The target is a transposase zinc-ribbon domain-containing protein from Sulfitobacter.

Target sequence: MNILNPNRQGSISWMMACLALPEDGVRVAYPDELSCTRRLAEVRWPKGVRCIRCESSDISFLKLRKLYHCRNCRTQFSVTSGTIAHRSHLELRMWFIAAEDIITAYARSTAAAWLTGHGLAEKYAISYAAAYRLKKQLLDDLSNPSGLIGPSICVRNVPLPPNAESSETYLNAWLIEQMMTMRRR

The site lies mainly along a helix near the target's C-terminus, along with the loop leading into it and a neighbouring helix. It offers a mix of aromatic, aliphatic and charged side chains to the binder, a helical miniprotein of 64 residues.

Starting binder: MVDLKKYNLTPAQNEELNFVLSLARRLAKADAFFRAKGRQFEKELIEKYGKKVVEDYKREIAKQ

In silico complex, binder last:
Amino acid sequence: MNILNPNRQGSISWMMACLALPEDGVRVAYPDELSCTRRLAEVRWPKGVRCIRCESSDISFLKLRKLYHCRNCRTQFSVTSGTIAHRSHLELRMWFIAAEDIITAYARSTAAAWLTGHGLAEKYAISYAAAYRLKKQLLDDLSNPSGLIGPSICVRNVPLPPNAESSETYLNAWLIEQMMTMRRR
Amino acid sequence: MVDLKKYNLTPAQNEELNFVLSLARRLAKADAFFRAKGRQFEKELIEKYGKKVVEDYKREIAKQ
Repeated sequence: MNILNPNRQGSISWMMACLALPEDGVRVAYPDELSCTRRLAEVRWPKGVRCIRCESSDISFLKLRKLYHCRNCRTQFSVTSGTIAHRSHLELRMWFIAAEDIITAYARSTAAAWLTGHGLAEKYAISYAAAYRLKKQLLDDLSNPSGLIGPSICVRNVPLPPNAESSETYLNAWLIEQMMTMRRR
Repeated sequence: MVDLKKYNLTPAQNEELNFVLSLARRLAKADAFFRAKGRQFEKELIEKYGKKVVEDYKREIAKQ
């Protein structure tokens, strides 16, 4: 089952995504921009990086610049080129951290209380306009079947009971039990 | 696991009642979010199986 399946939008999808987050949190699992870049590349190009212009697989990686170089057409591009995070003033790691916060808040039905433009702006020390845009763009990406941020951070397997499809009450209870026993800080 | 055979429930239904009501009992001892979820699950089971079935299962589960 797709963790962020549009046909399952709602508390079940958010709980599934929340349980799939790294055990020690995104901040520990992805400690720097390079780790975020590598993870997003794995999700975006599961069979290896391909040039965004000519689709060649003859690609080198410039580790210090976090850029890919196509040896066929000489185009340079980042893992975010052509995505919603492209040319953002916010680092990719901020997108990962904010996505975890959004998923966690919606899974616990707390989004309305603190997940406002003001609340996010205060937490990340960014302008209200930037925080509101970040939230909107992340919600759009997380609900998109082709979105990259959710799959990048929702990395844990969430086992489901055999009768999960026949009883929504059972599925919800199963997920709540796992959330109650989960030790996230 | 409780099995109240007089209600002639399927194995899946019996498993649901046992799991969800046992969880709701544990949720009652947790924070406000989980307590509210426990009450919601109990209400859903009452709508599905009736109050008498749910109360009988709750009583038997509490003996364990």

All structures and binding effects described here are computed, and none has been measured. Residues numbered up to 64 are the binder's, and those above 100 are the target's. The starting binder serves as the first lead, and each variant is made from the current lead.

What happens with Phe33→Leu + Leu45→Glu? Both sit in the binder's second helix, where Phe33 rests against the target's Arg108 and Ile176, and Leu45 just grazes Thr169.

Prediction: The variant ranks far lower than the starting binder and is dropped. It cannot be placed on the target with confidence, so its contacts are unknown. Losing the aromatic ring, adding a charge near Thr169, or both could be responsible.

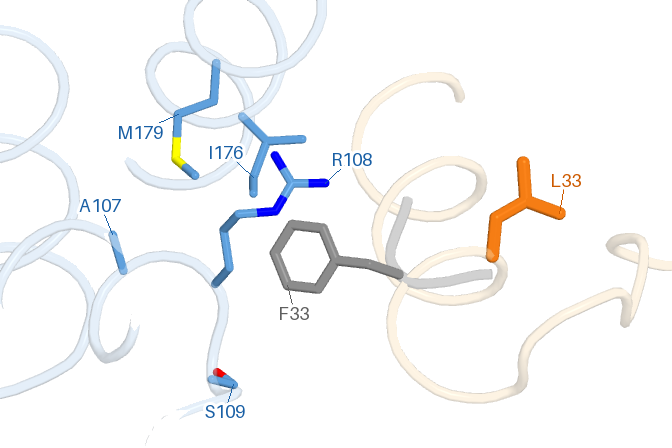
Phe33→Leu overlaid on the earlier design's pose, with the old side chain in gray, the new one in orange, and target residues including Arg108 and Ile176 in blue. Only one of the repeated predictions is pictured each time, with dashes for its possible hydrogen bonds; only those that persist from model to model count as bonds in the text.

How does Ala24→Val + Lys43→Arg fare? Ala24 in the first helix and Lys43 in the second both lack a consistent contact with the target.

Prediction: This pair scores above the starting binder and becomes the current lead. Neither new side chain engages the target steadily, so direct contacts do not explain the gain. An effect on the binder's own fold is possible, but neither mutation can be credited alone.

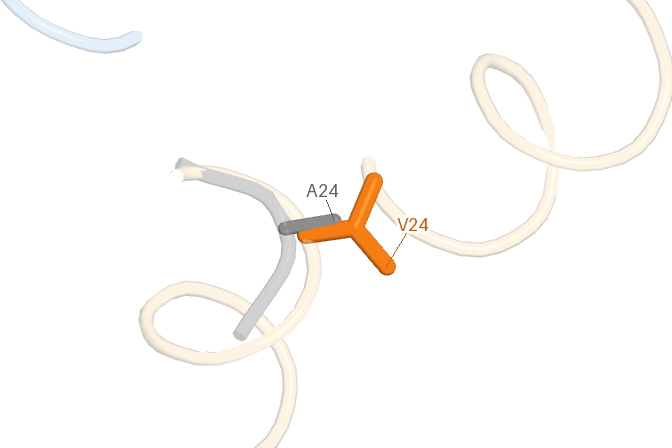
Ala24→Val, with no target residue near enough to be drawn.

What about Asp31→Glu + Phe34→Tyr? Asp31, in the loop between the binder's helices, forms a salt bridge with Arg108. Phe34, in the second helix, lies against Ile176, Met179 and Met180.

Prediction: It scores far below the current lead, and no reliable binding arrangement emerges. The tyrosine hydroxyl may be hard to bury on this hydrophobic patch, or the longer glutamate may misalign the salt bridge.

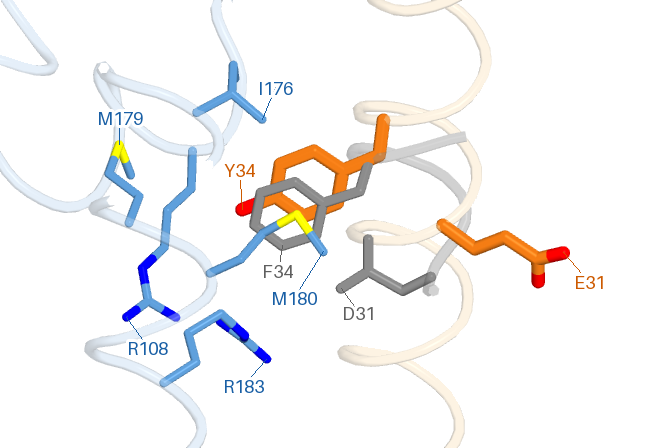
Asp31→Glu + Phe34→Tyr beside the target's Arg108, Ile176, Met179, Met180 and Arg183.

What does Phe33→Leu do by itself? The original ring spans Arg108 and Ile176 on the target.

Prediction: Alone, it ranks far lower than the current lead. Leu33 only brushes Arg108 and Ser109, and the binder's Leu27 also loses contact with Ile176. Leucine is hydrophobic too, but apparently lacks the reach and flat face needed to cover an arginine and an isoleucine together.

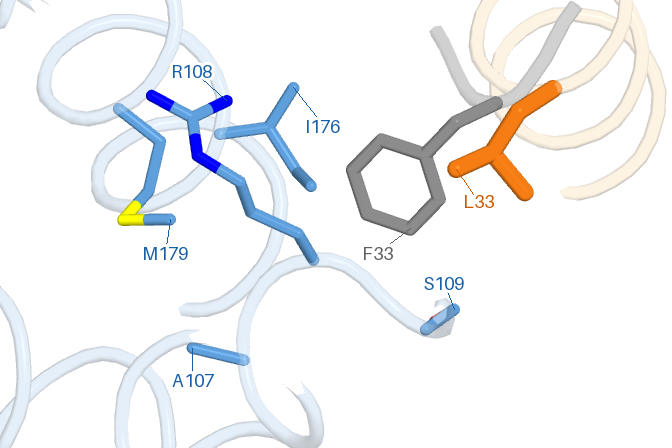
Phe33→Leu near the target's Arg108, Ser109 and Ile176.

And Phe33→Met? This replaces the same ring, against Arg108 and Ile176, with a long, flexible side chain.

Prediction: Methionine also scores far below the current lead, so Phe33 stays. Met33 holds on to Arg108 but misses Ile176, and the binder's Leu23 parts from Glu177. Together with the leucine result, this suggests that the position needs the ring's shape as well as its hydrophobicity.

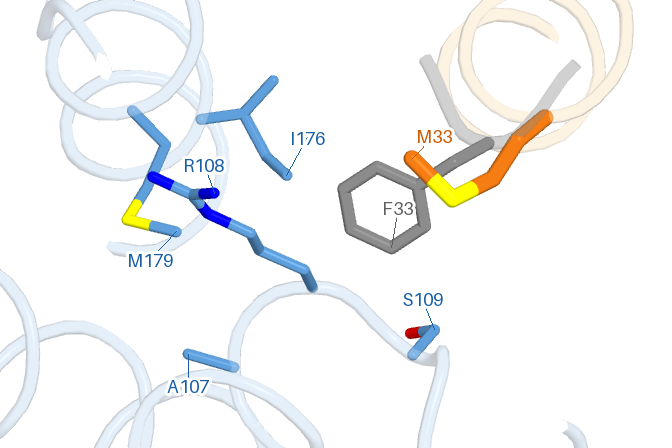
Phe33→Met with the target's Arg108, Ile176 and neighbouring residues.

What follows from Gly38→Phe? This glycine in the second helix makes no lasting contact with the target.

Prediction: The variant ranks far lower, and its position on the target is uncertain. Gly38 lies between Phe34 and Phe41 on roughly the same helical face, so another large ring may crowd a surface that already fits closely around Ile176.

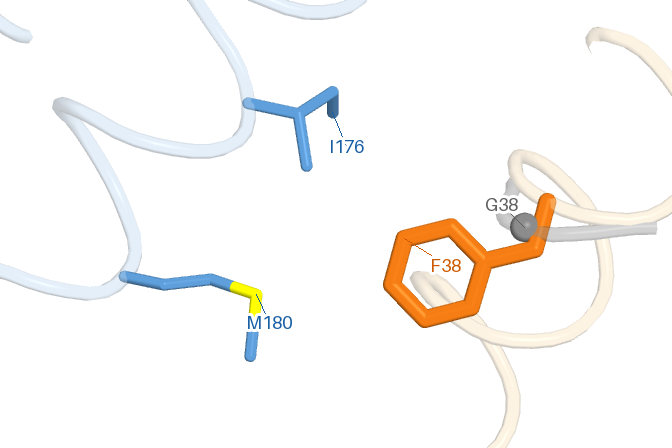
Gly38→Phe near the target's Ile176 and Met180.

How does Arg26→Trp compare? From the first helix, Arg26 forms a salt bridge with the target's Glu177.

Prediction: Tryptophan scores far below the current lead. Its ring settles against Met180, but the salt bridge is gone. The added hydrophobic contact probably cannot make up for depriving Glu177 of this positive partner.

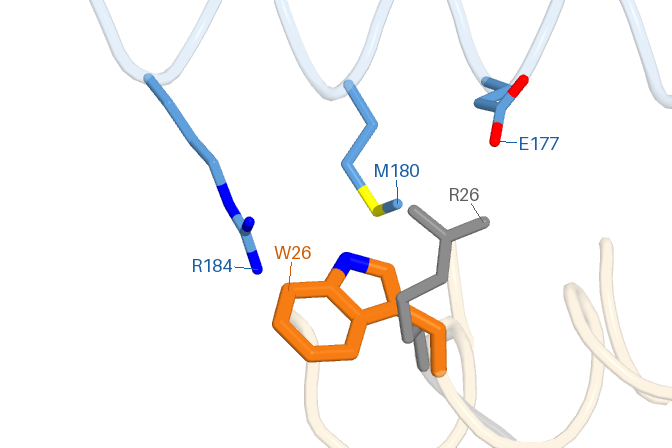
Arg26→Trp beside the target's Glu177, Met180 and Arg184.

What is the effect of Leu23→Gln? Leu23, in the first helix, sits against Ala173 and Glu177.

Prediction: This variant ranks far lower than the current lead. The binder adopts a different pose, in which Gln23 hydrogen-bonds to the backbone of Arg108 and touches Ile176 and Met180. A polar amide is probably ill suited to the original spot over Ala173, and a new hydrogen bond need not mean a better interface.

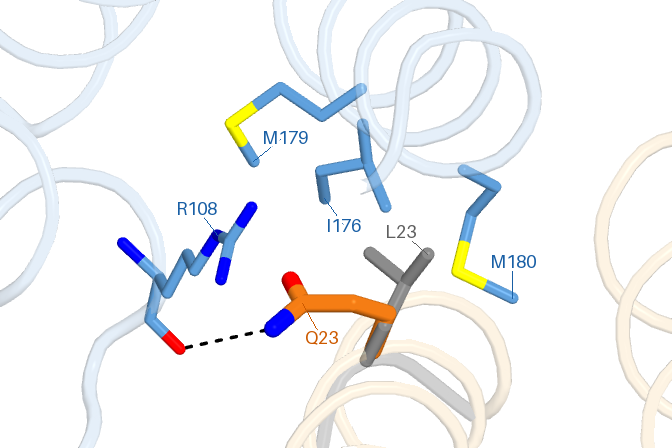
Leu23→Gln with the old binder overlaid on the new pose, near the target's Arg108, Ile176, Met179 and Met180.

Where does Phe34→Val + Glu44→Met land? In the second helix, Phe34 covers Ile176, Met179 and Met180, while Glu44 hydrogen-bonds to Thr169.

Prediction: It scores far below the current lead, with no trustworthy placement on the target. Valine is much smaller than phenylalanine and less comfortable in a helix, and methionine is a poor hydrogen-bonding substitute for glutamate. Either mutation could account for the drop.

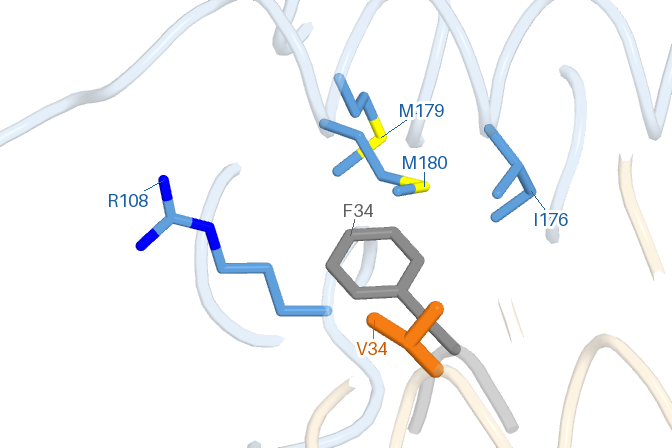
Phe34→Val with the target's Arg108, Ile176, Met179 and Met180.

What comes of Leu23→Asn + Phe41→Ile? Leu23 meets Ala173 and Glu177 from the first helix, and Phe41 meets Asn172, Ala173 and Ile176 from the second.

Prediction: The pair ranks far lower, and the modelled complex is too uncertain to read contacts from. Both mutations reduce the nonpolar surface available around Ala173, a plausible cause, though their effects cannot be separated.

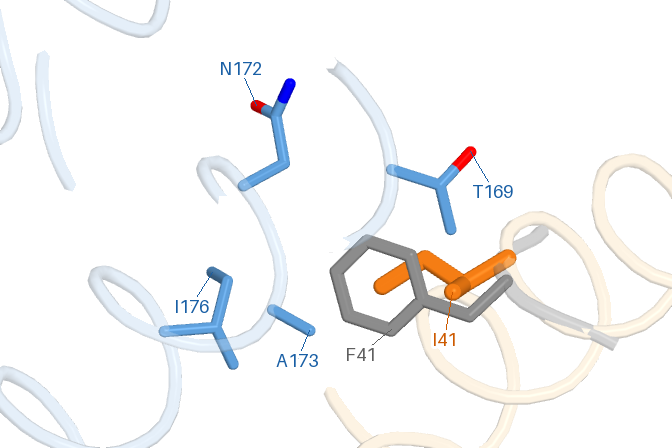
Phe41→Ile overlaid on the earlier design's pose, with the target's Thr169, Asn172, Ala173 and Ile176.

What happens with Glu16→Asp? Glu16, in the first helix, hydrogen-bonds to Ser167 in the target's loop and leans on Tyr170.

Prediction: Aspartate scores far below the current lead. It keeps the charge, the bond to Ser167 and the contact with Tyr170, so the contacts leave the drop unexplained. The shorter side chain may reach the same partners with poorer geometry.

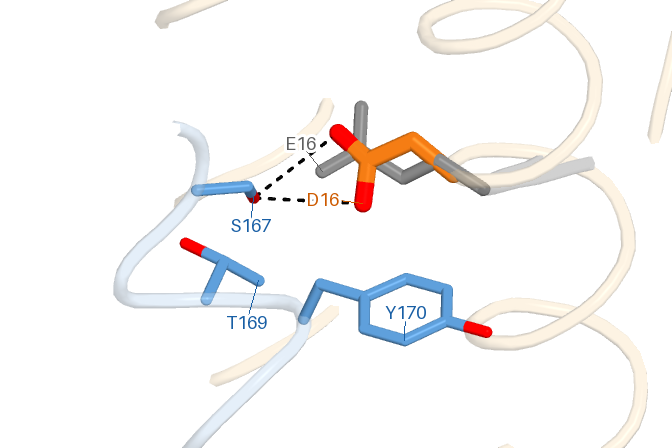
Glu16→Asp beside the target's Ser167, Thr169 and Tyr170.

How does Phe19→Asn fare? This ring in the first helix lies across Tyr170, Ala173, Trp174 and Glu177.

Prediction: It ranks about level with the current lead, which keeps Phe19. Asn19 touches only Tyr170, so much of the packing disappears at little apparent cost. A broad contact surface does not always mark an essential residue.

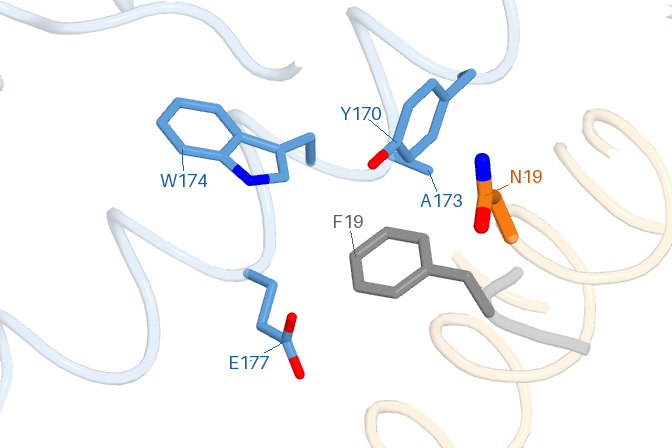
Phe19→Asn with the target's Tyr170, Ala173, Trp174 and Glu177.

What about Leu27→Phe + Phe41→Met? Leu27, in the first helix, contacts Ile176 and Met180, and Phe41 rests on Asn172, Ala173 and Ile176.

Prediction: Together they rank far lower than the current lead. Phe27 keeps the leucine's partners, but Met41 reaches only Ala173, and the binder's Phe33 loses Ile176. Thinner packing around Ile176 is a likely reason, whether it stems from the missing ring at 41, the extra bulk at 27, or both.

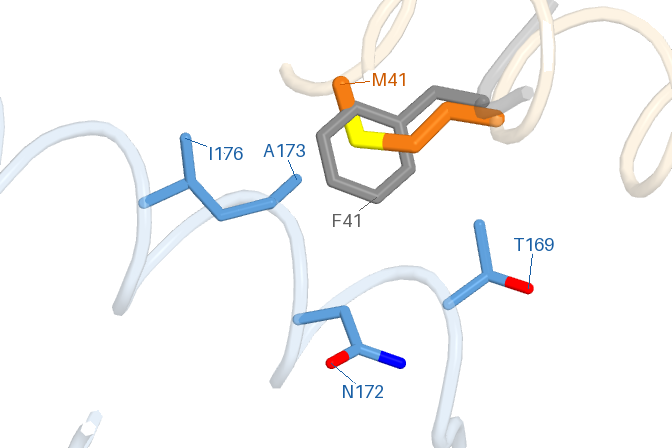
Phe41→Met near the target's Thr169, Asn172, Ala173 and Ile176.

What does Ala30→Glu do? Ala30 sits in the binder's connecting loop and makes only glancing contact with Met180.

Prediction: The variant ranks higher and becomes the current lead. Glu30 lies along Met180 and forms salt bridges with Arg183 and Arg184. Elsewhere in the binder, Phe34 gains contact with Arg183 and Leu27 loses Met180. Glutamate probably suits this spot because its methylenes can cover the methionine while its carboxylate reaches the arginines.

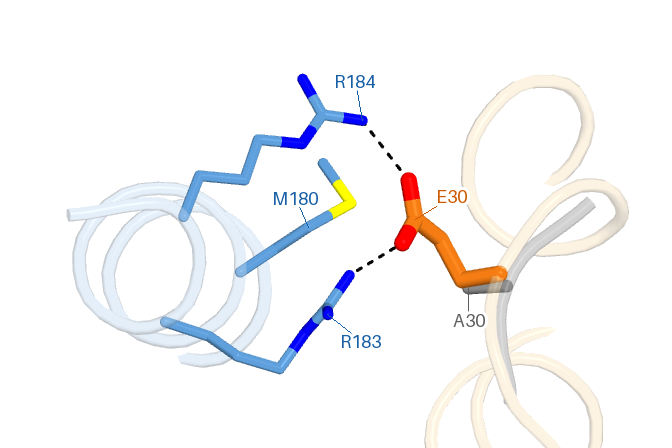
Ala30→Glu beside the target's Met180, Arg183 and Arg184.

How does Ala12→Glu compare? Ala12, in the first helix, is just within reach of Asn163 in the target's loop.

Prediction: It scores about the same as the current lead and is not carried forward. Glu12 likewise only skims Asn163, which suggests that this position is too peripheral for the charge to matter much.

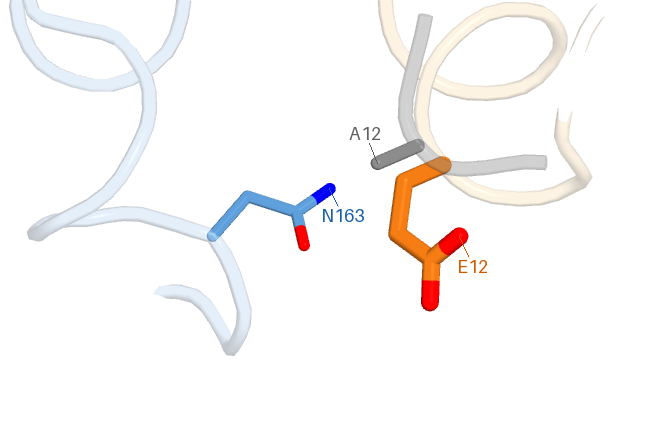
Ala12→Glu near the target's Asn163.

The best design overall carries Ala24→Val + Ala30→Glu + Lys43→Arg. It ranks far higher than the starting binder, and its interface is predicted with confidence.

Final binder: MVDLKKYNLTPAQNEELNFVLSLVRRLAKEDAFFRAKGRQFERELIEKYGKKVVEDYKREIAKQ

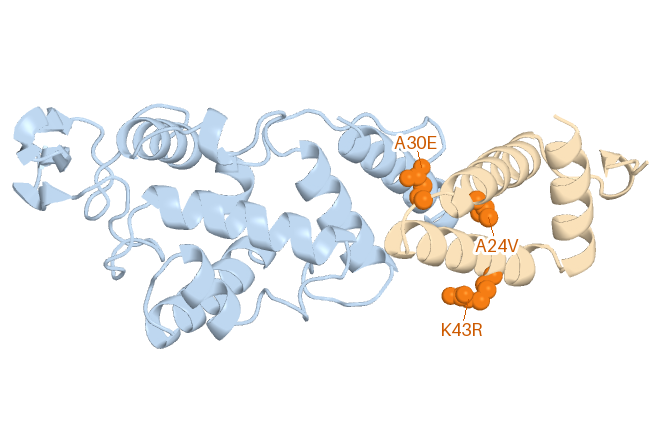
The final complex, with the target in pale blue, the binder in pale orange, and side chains that differ from the start as orange spheres.

What does this target want from a binder?

The predictions favor a closely fitted hydrophobic core over the target's Ala173, Ile176, Met179 and Met180. The clearest cases are an aromatic ring at binder position 33, spanning Arg108 and Ile176, and a nonpolar leucine at 23. Leu27, Phe34 and Phe41 complete this core, although they are mutated only in pairs.

Around the core, the predictions favor complementary polar side chains: Arg26 opposite Glu177, Glu30 opposite Arg183 and Arg184, and glutamate rather than aspartate at 16, beside Ser167. Asp31 pairs with Arg108 and Glu44 with Thr169, but their separate worth is untested. Val24 and Arg43 are favored as a pair without steady target contact, while position 19 tolerates asparagine and position 12 glutamate.

The changes to avoid are trading the core rings for nonaromatic side chains, making position 23 polar, adding bulk at Gly38, replacing the salt bridge at 26 with hydrophobic contact, and shortening Glu16.